# Nanobody substitutions against an Acidobacteriota response regulatory domain

The nanobody covers a surface of helices and loops on a response regulatory domain-containing protein from an Acidobacteriota bacterium. The helices present mostly hydrophobic side chains and a glutamate, while the loops mix nonpolar residues with aspartates and exposed backbone. Every structure and binding outcome here is computed, and none comes from measurement.

Target: MPRVLIVDDQKFVRDALRDLLAAKEPYWELSEAANGHEAVDLVRRTTPEVVVLDIVMDGMGGVAAAYEIQAIAPETKIVFISTHYTVGEASIITHLVGTGAFVQKADTARLLIPTIKRLLEEAGQPA

Starting nanobody: QVQLVESGGGLVQPGRSLRLSCAASGYLSRILDMAWYRQAPGKQRELVASISVLGSTNYADSVKGRFTISRDNGKNTVYLQMNSLKPEDTAVYYCNVYGLPYWGQGTQVTVSS

A model of the two together, with the target as the first chain:
């Protein structure tokens, strides 16, 4: 049963993502964090398989959170979400963090679950 | 790649001001948290000021009210305005992408009469 942590500083976004995932994947265990520090603390305690992580958050931003998450839980997969990002920004983040898939917030209904499933298959289901 | 180049250091008298700049050779956007650190001889590198992706700032107690961190994402540059400088502020100043190991070469600030 995959554990998925949803991280975004806007409650409306967290609610929408939770509702999307719960409706389509009722066996996934969902948790939430409102900021990067809370996300890192939850990852340290619970080591979720996937973190869905907003890039632009106040305080500890998504890139810094992802870097820390990879240091403490290298098996945890990261899906970055953002209202807007460029190929250049995605490339910089991948270079800095060493990993991560990217989904624009407008595309989450179509792409988020397939992206998470792909990452779970890569991590937990060798050949 | 991300490379960080600090500039604006120098020798100044106590009570004077300097403005440090940090230019990134890569894309320095509003998606990266940035910080200034300093290291005096024989001491550990310490956080001086930070600025989040949304503009939220934090300062070490020793510089609060005297130093101001800011960013210009259009120029890929982060600034540290240092007012009312004291001899205790003498150090090499480094900028960094928050939480990541990408250090520039630093810029020396010496406050001496």
């Amino acid at each position: 049963m995959p554990r998925v942590l949803i991280v975004d500083d806007q409650k409306f976004v967290r609610d929408a993502l939770r509702d999307l995932l719960a409706a389509k994947e009722p066996y996934w265990e969902l948790s939430e964090a409102a900021n990067g520090h809370e996300a890192v603390d939850l990852v340290r305690r619970t080591t979720p398989e996937v973190v869905v992580l907003d890039i632009v958050m106040d305080g500890m931003g998504g890139v810094a959170a992802a870097y820390e998450i990879q240091a403490i839980a290298p098996e945890t997969k990261i899906v970055f979400i953002s209202t807007h990002y460029t190929v250049g920004e995605a490339s910089i983040i991948t270079h800095l963090v060493g990993t991560g898939a990217f989904v624009q917030k407008a595309d989450t209904a179509r792409l988020l679950i397939p992206t998470i499933k792909r990452l779970l298959e890569e991590a937990g289901q060798p050949a | 790649q991300v490379q960080l180049v600090e500039s604006g250091g120098g020798l100044v008298q106590p009570g004077r001001s300097l403005r440090l700049s940090c230019a990134a050779s890569g894309y320095l956007s509003r998606i990266l948290d940035m910080a200034w650190y300093r290291q005096a001889p024989g001491k550990q590198r310490e956080l001086v000021a930070s600025i989040s992706v949304l503009g939220s700032t934090n300062y070490a107690d020793s510089v609060k009210g005297r130093f101001t961190i800011s960013r210009d994402n259009g120029k890929n540059t982060v600034y540290l305005q240092m007012n009312s400088l004291k001899p205790e502020d003498t150090a090499v100043y480094y900028c960094n992408v928050y939480g990541l190991p990408y250090w520039g070469q630093g810029t020396q600030v010496t406050v001496s009469s």

Residues are numbered sequentially along each chain, without an antibody numbering scheme. Each variant is made from the best design so far and compared with it.

## Leucine 100 to tryptophan

The leucine 100 to tryptophan variant is predicted to lose affinity for the target. In the binder's CDR3, Leu100 rests against target Tyr67 and Leu96. With tryptophan, the complex has no reliable placement, perhaps because the large ring does not fit between these helical residues.

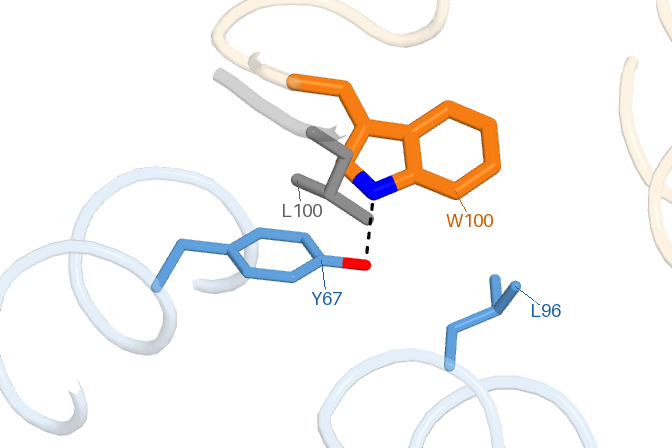
Leucine 100 to tryptophan near target Tyr67 and Leu96, with the old side chain gray, the new one orange and target residues blue. These views use one predicted model apiece and draw its polar contacts as dashes; the discussion ignores those that don't recur across predictions.

## Valine 53 to phenylalanine

Against the starting design, valine 53 to phenylalanine likely loses on binding. Val53 in CDR2 makes a nonpolar contact with the target's loop residue Val56. Phenylalanine leaves the docking uncertain, which suggests limited room for a ring.

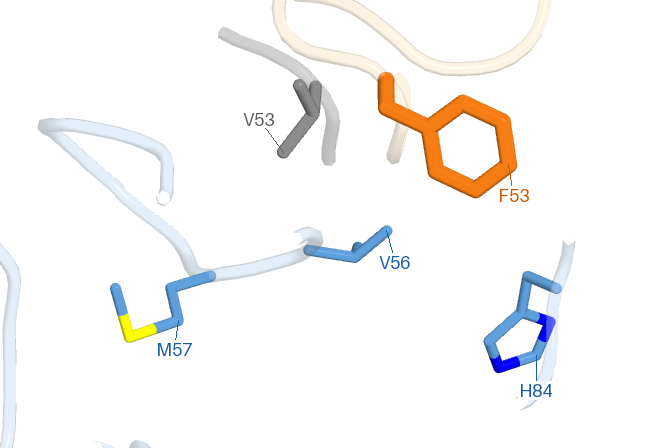
Valine 53 to phenylalanine, with target Val56, Met57 and His84.

## Isoleucine 31 to alanine

On this prediction, isoleucine 31 to alanine would make binding weaker. Ile31 in CDR1 lies against target Ile55, Glu89 and Ile93, bridging a loop and a helix. The variant has no dependable pose, and a methyl group is probably too short to span that gap.

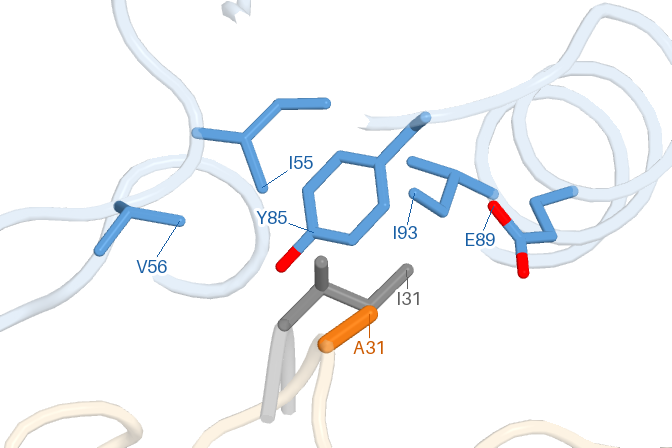
Isoleucine 31 to alanine, with target Ile55, Val56, Tyr85, Glu89 and Ile93.

## Leucine 100 to tyrosine

The leucine 100 to tyrosine variant is expected to lose affinity. Leucine's packing against target Tyr67 and Leu96 again gives way to an unsettled complex. Taken with tryptophan, this suggests that the site prefers a branched aliphatic side chain to a large aromatic one.

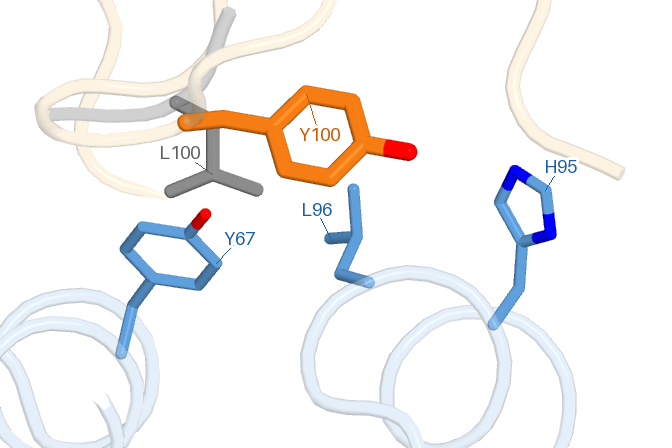
Leucine 100 to tyrosine, with target Tyr67, His95 and Leu96.

## Serine 29 to lysine

Serine 29 to lysine likely loses to the starting design on binding. Ser29 in CDR1 only grazes target Glu89. Lysine could in principle pair with that carboxylate, but no trustworthy pose emerges, and the contacts do not explain the loss.

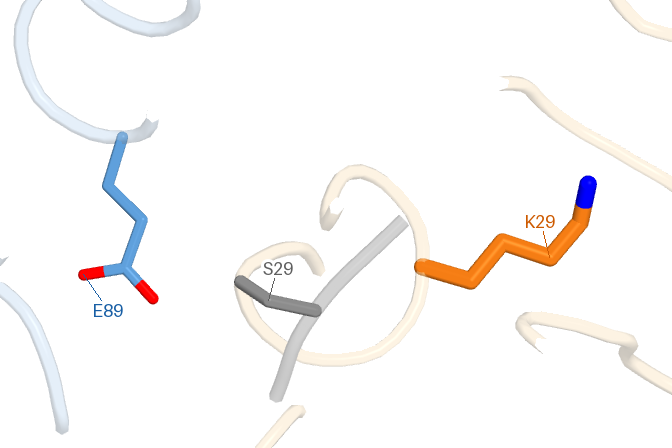
Serine 29 to lysine near target Glu89, with the variant laid onto the earlier design's pose.

## Proline 101 to leucine

As modelled, proline 101 to leucine would weaken binding. Pro101 in CDR3 sits against the target's Tyr67, and with leucine the binder's position becomes doubtful. Leucine is also nonpolar, so the missing ingredient may be proline's ring shape or its restraint on the backbone.

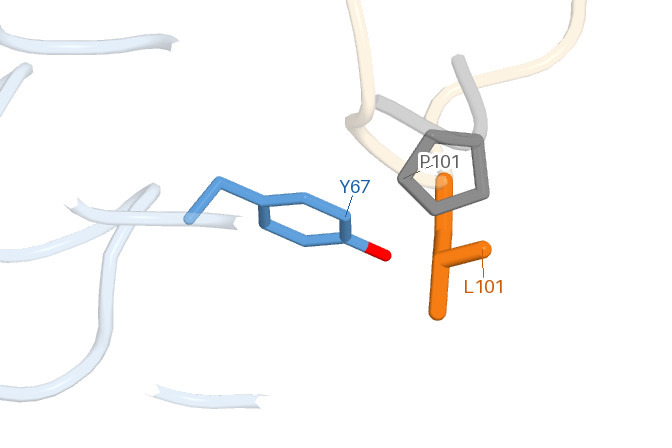
Proline 101 to leucine, with target Tyr67.

## Tyrosine 102 to valine

The tyrosine 102 to valine variant is predicted to gain a great deal of affinity. Tyr102 in CDR3 packs against target Leu96, which valine only brushes. However, binder Leu100 now also reaches target Val63, so the smaller neighbor may let the loop settle more closely onto the helix. This variant becomes the best design so far.

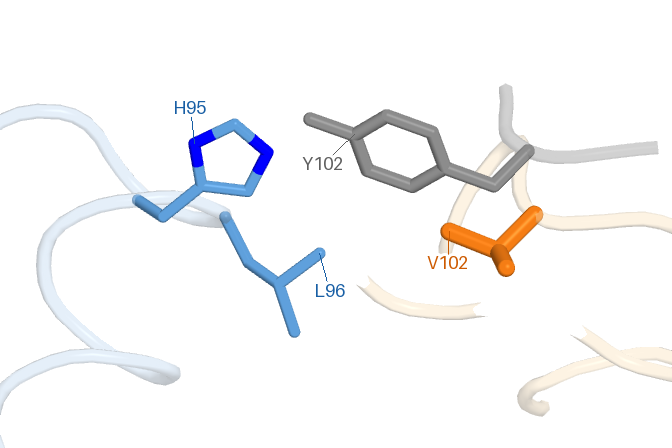
Tyrosine 102 to valine, with target His95 and Leu96.

## Leucine 28 to glutamate

Against the best design so far, leucine 28 to glutamate likely loses on binding by a wide margin. Both side chains at this CDR1 position make only glancing contact with target Ile92, so packing does not explain the result. A charge may be costly beside this hydrophobic residue, particularly with target Glu89 nearby.

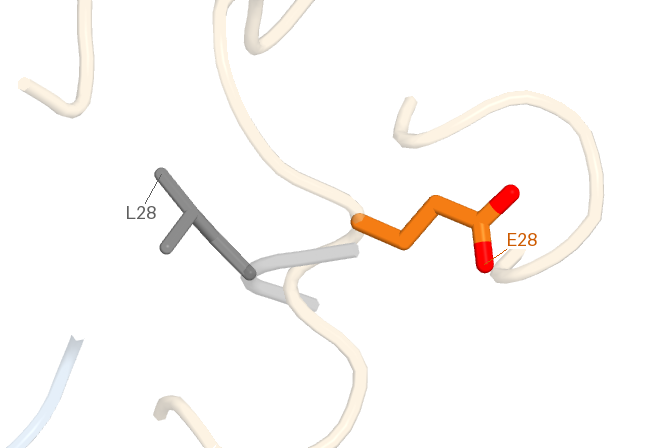
Leucine 28 to glutamate, with the old binder laid onto the new pose and no target residue close enough to draw.

## Leucine 28 to alanine and isoleucine 31 to leucine

On this prediction, leucine 28 to alanine together with isoleucine 31 to leucine would make binding stronger. Where Leu28 only skims target Ile92, Ala28 nestles against both Glu89 and Ile92. Binder Leu31 keeps isoleucine's contacts with target Ile55, Glu89 and Ile93. CDR1 may fit the helix more closely, though neither substitution can be credited alone. Both are carried forward.

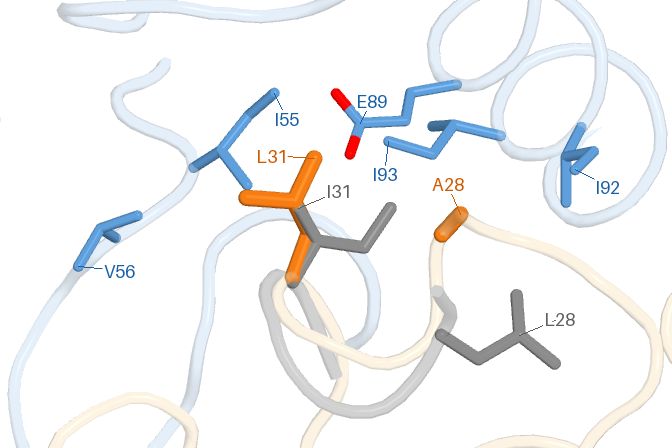
Leucine 28 to alanine and isoleucine 31 to leucine, with target Ile55, Val56, Glu89, Ile92 and Ile93.

## Leucine 54 to glycine

The leucine 54 to glycine variant is expected to keep about the same affinity. Leu54 in CDR2 lies along target Val56, Met57 and Asp58, and glycine gives up most of that contact. Meanwhile, binder Ser56 gains hydrogen bonds from its backbone to target Asp58 and to the backbone of target Gly59. These may offset the lost packing. The best design so far keeps leucine.

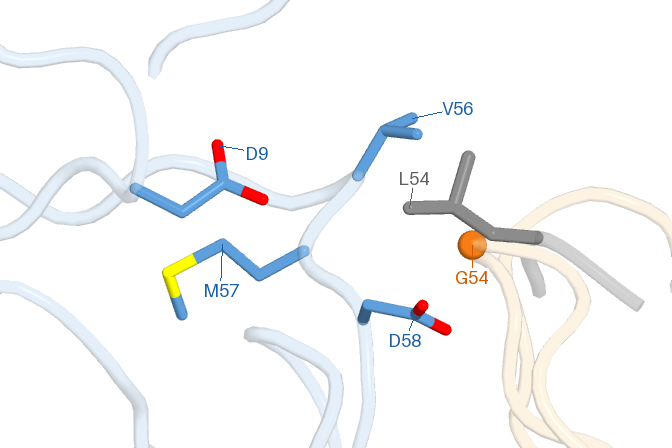
Leucine 54 to glycine, with target Asp9, Val56, Met57 and Asp58.

## Proline 101 to glycine

Against the best design so far, proline 101 to glycine likely loses heavily on binding. Proline's packing against target Tyr67 dwindles to a faint touch. Glycine also frees the backbone, so this result, like the leucine one, is consistent with a need for the rigid ring.

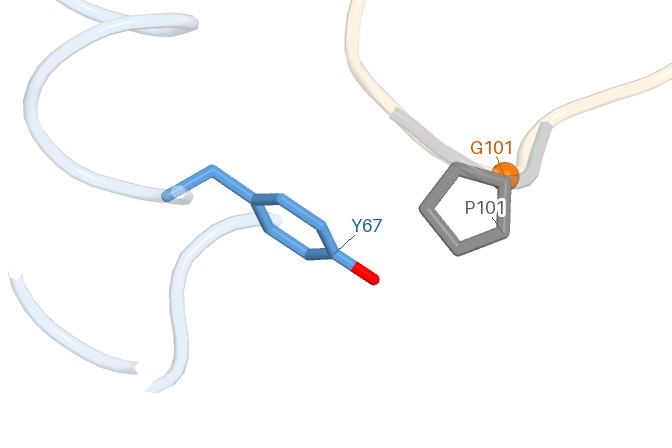
Proline 101 to glycine, with target Tyr67.

## Alanine 28 to lysine

As modelled, alanine 28 to lysine would make binding much weaker. Binder Ala28 fits against target Glu89 and Ile92, whereas lysine yields no credible arrangement. With glutamate also unfavorable, the problem seems to be a long charged side chain of either sign.

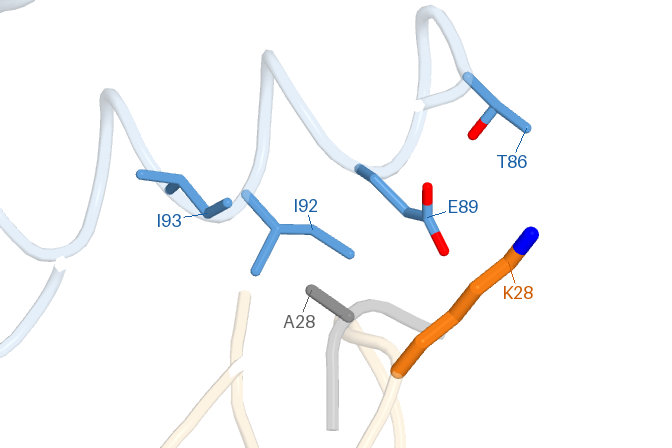
Alanine 28 to lysine near target Thr86, Glu89, Ile92 and Ile93, with the variant laid onto the earlier design's pose.

## Leucine 54 to histidine

The leucine 54 to histidine variant is predicted to lose much affinity. Histidine packs against the same target residues as leucine, Val56, Met57 and Asp58, so the contacts leave the drop unexplained. One possibility is that its polar ring is costly to bury and brings none of the compensating hydrogen bonds seen with glycine.

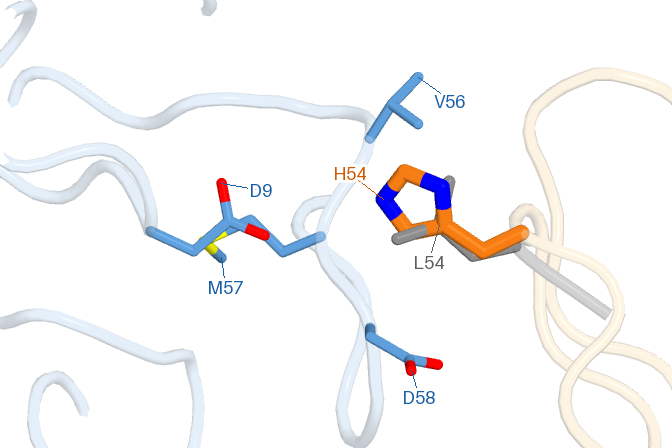
Leucine 54 to histidine, with target Asp9, Val56, Met57 and Asp58.

## Tyrosine 27 to phenylalanine and leucine 32 to proline

Tyrosine 27 to phenylalanine with leucine 32 to proline likely loses to the best design so far on binding, and by far. Before these CDR1 substitutions, Tyr27 lightly touches target Glu89 and Ile92, while Leu32 packs against target Val63 and Leu96. Afterward, the pose is unresolved. Proline could distort the loop and remove hydrophobic contact, but its effect cannot be separated from the loss of tyrosine's hydroxyl.

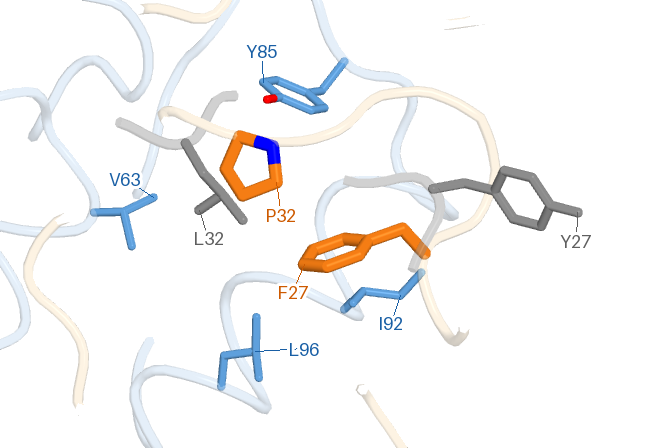
Tyrosine 27 to phenylalanine and leucine 32 to proline, with target Val63, Tyr85, Ile92 and Leu96.

## Alanine 28 to lysine and leucine 31 to tyrosine

On this prediction, alanine 28 to lysine with leucine 31 to tyrosine would make binding far weaker. The original pair covers target Ile55, Glu89, Ile92 and Ile93, while the new pair gives no reliable docking. Lysine alone already causes a large predicted loss, so this shows only that tyrosine does not rescue it.

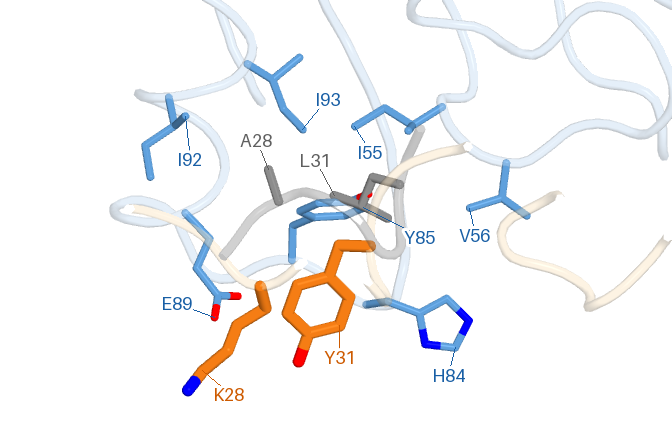
Alanine 28 to lysine and leucine 31 to tyrosine, with target Ile55, Val56, His84, Tyr85, Glu89, Ile92 and Ile93.

## Alanine 28 to arginine

The alanine 28 to arginine variant is expected to lose affinity sharply. Alanine's close fit against target Glu89 and Ile92 is replaced by an uncertain pose. Arginine follows glutamate and lysine, supporting the inference that this position tolerates long charged groups poorly.

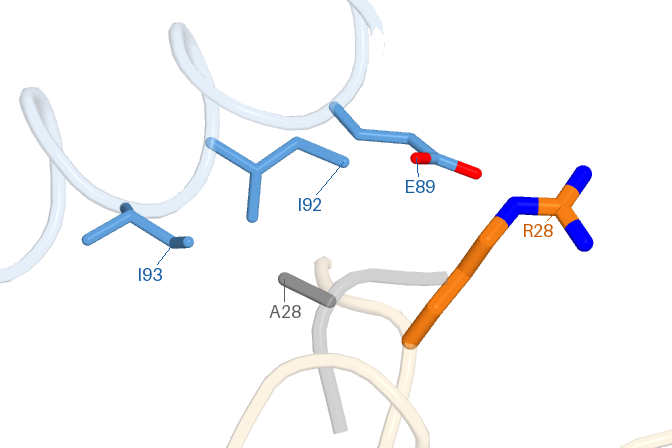
Alanine 28 to arginine, with target Glu89, Ile92 and Ile93.

## Valine 102 to alanine

Against the best design so far, valine 102 to alanine likely loses substantially on binding. Valine's light touch on target Leu96 disappears, and binder Leu100 loses its packing against target Val63 and Ala64. Position 102 seems to act through Leu100, with valine an intermediate size that supports it better than tyrosine or alanine.

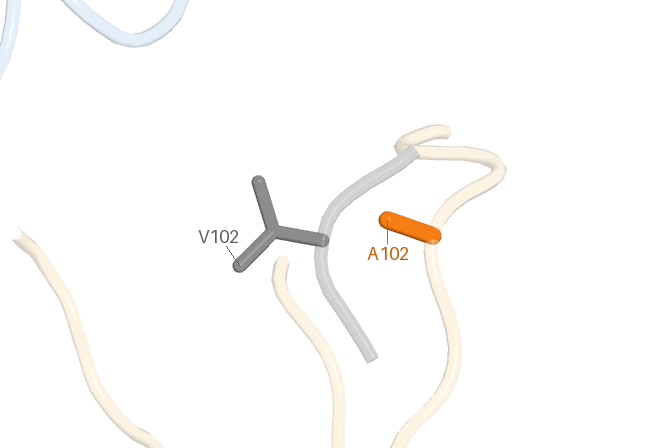
Valine 102 to alanine, with the old binder laid onto the new pose and no target residue close enough to draw.

## Glycine 26 to threonine

As modelled, glycine 26 to threonine would strengthen binding. Gly26 in CDR1 scarcely meets target Ile92, whereas threonine packs against it, plausibly through its methyl group. That gain appears to outweigh the lost contact between binder Gln1 and target His95. The substitution is carried forward.

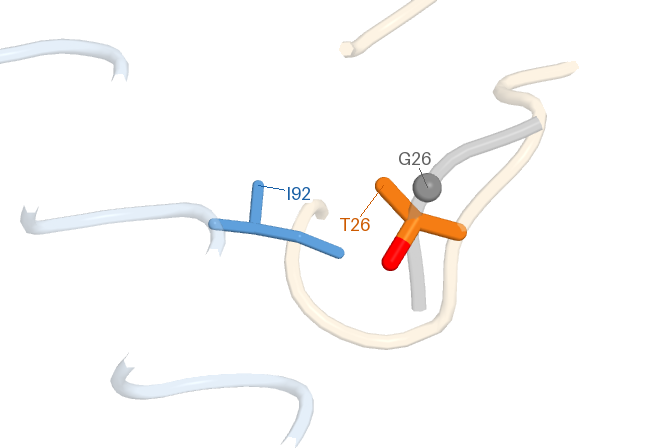
Glycine 26 to threonine, with target Ile92.

## The resulting design

The best design overall combines glycine 26 to threonine, leucine 28 to alanine, isoleucine 31 to leucine and tyrosine 102 to valine. It is predicted to bind far better than the starting nanobody, with a confidently modelled interface.

Final nanobody: QVQLVESGGGLVQPGRSLRLSCAASTYASRLLDMAWYRQAPGKQRELVASISVLGSTNYADSVKGRFTISRDNGKNTVYLQMNSLKPEDTAVYYCNVYGLPVWGQGTQVTVSS

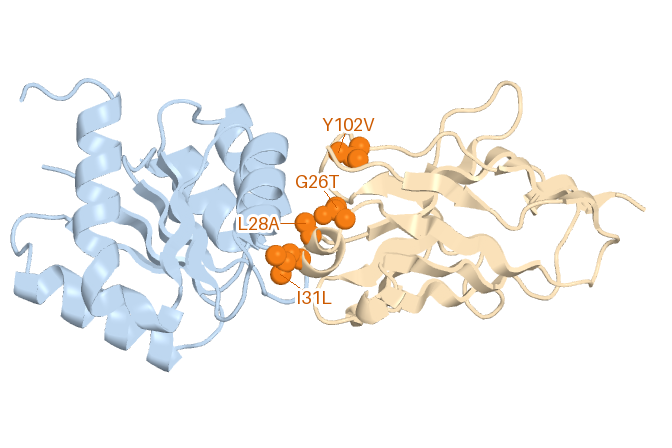
The whole final complex, with the target pale blue, the binder pale orange and side chains that differ from the start as orange spheres.

## What this target wants from a binder

The predictions favor compact, largely nonpolar side chains against the target's helices. In CDR1, Thr26 and Ala28 cover target Ile92, leucine or isoleucine at 31 spans target Ile55, Glu89 and Ile93, and Leu32 meets target Val63 and Leu96. In CDR3, Leu100 contacts target Val63, Ala64, Tyr67 and Leu96, apparently supported by Val102, while Pro101 rests on Tyr67. In CDR2, they favor valine at 53 against target Val56, and either leucine or glycine at 54.

Polar contacts complete the modelled interface, though no variant tests them directly. Binder Arg30 forms a salt bridge with target Glu89 and a hydrogen bond to the backbone of His84. Binder Asp33 bonds to the backbone of target Gly61, and binder Ser52 and Ser56 bond to target Asp58.

On the binder, the predictions argue against large aromatics at 53 and 100, long charged residues at 28, lysine at 29, histidine at 54, alanine at 31 or 102, and leucine or glycine in place of Pro101.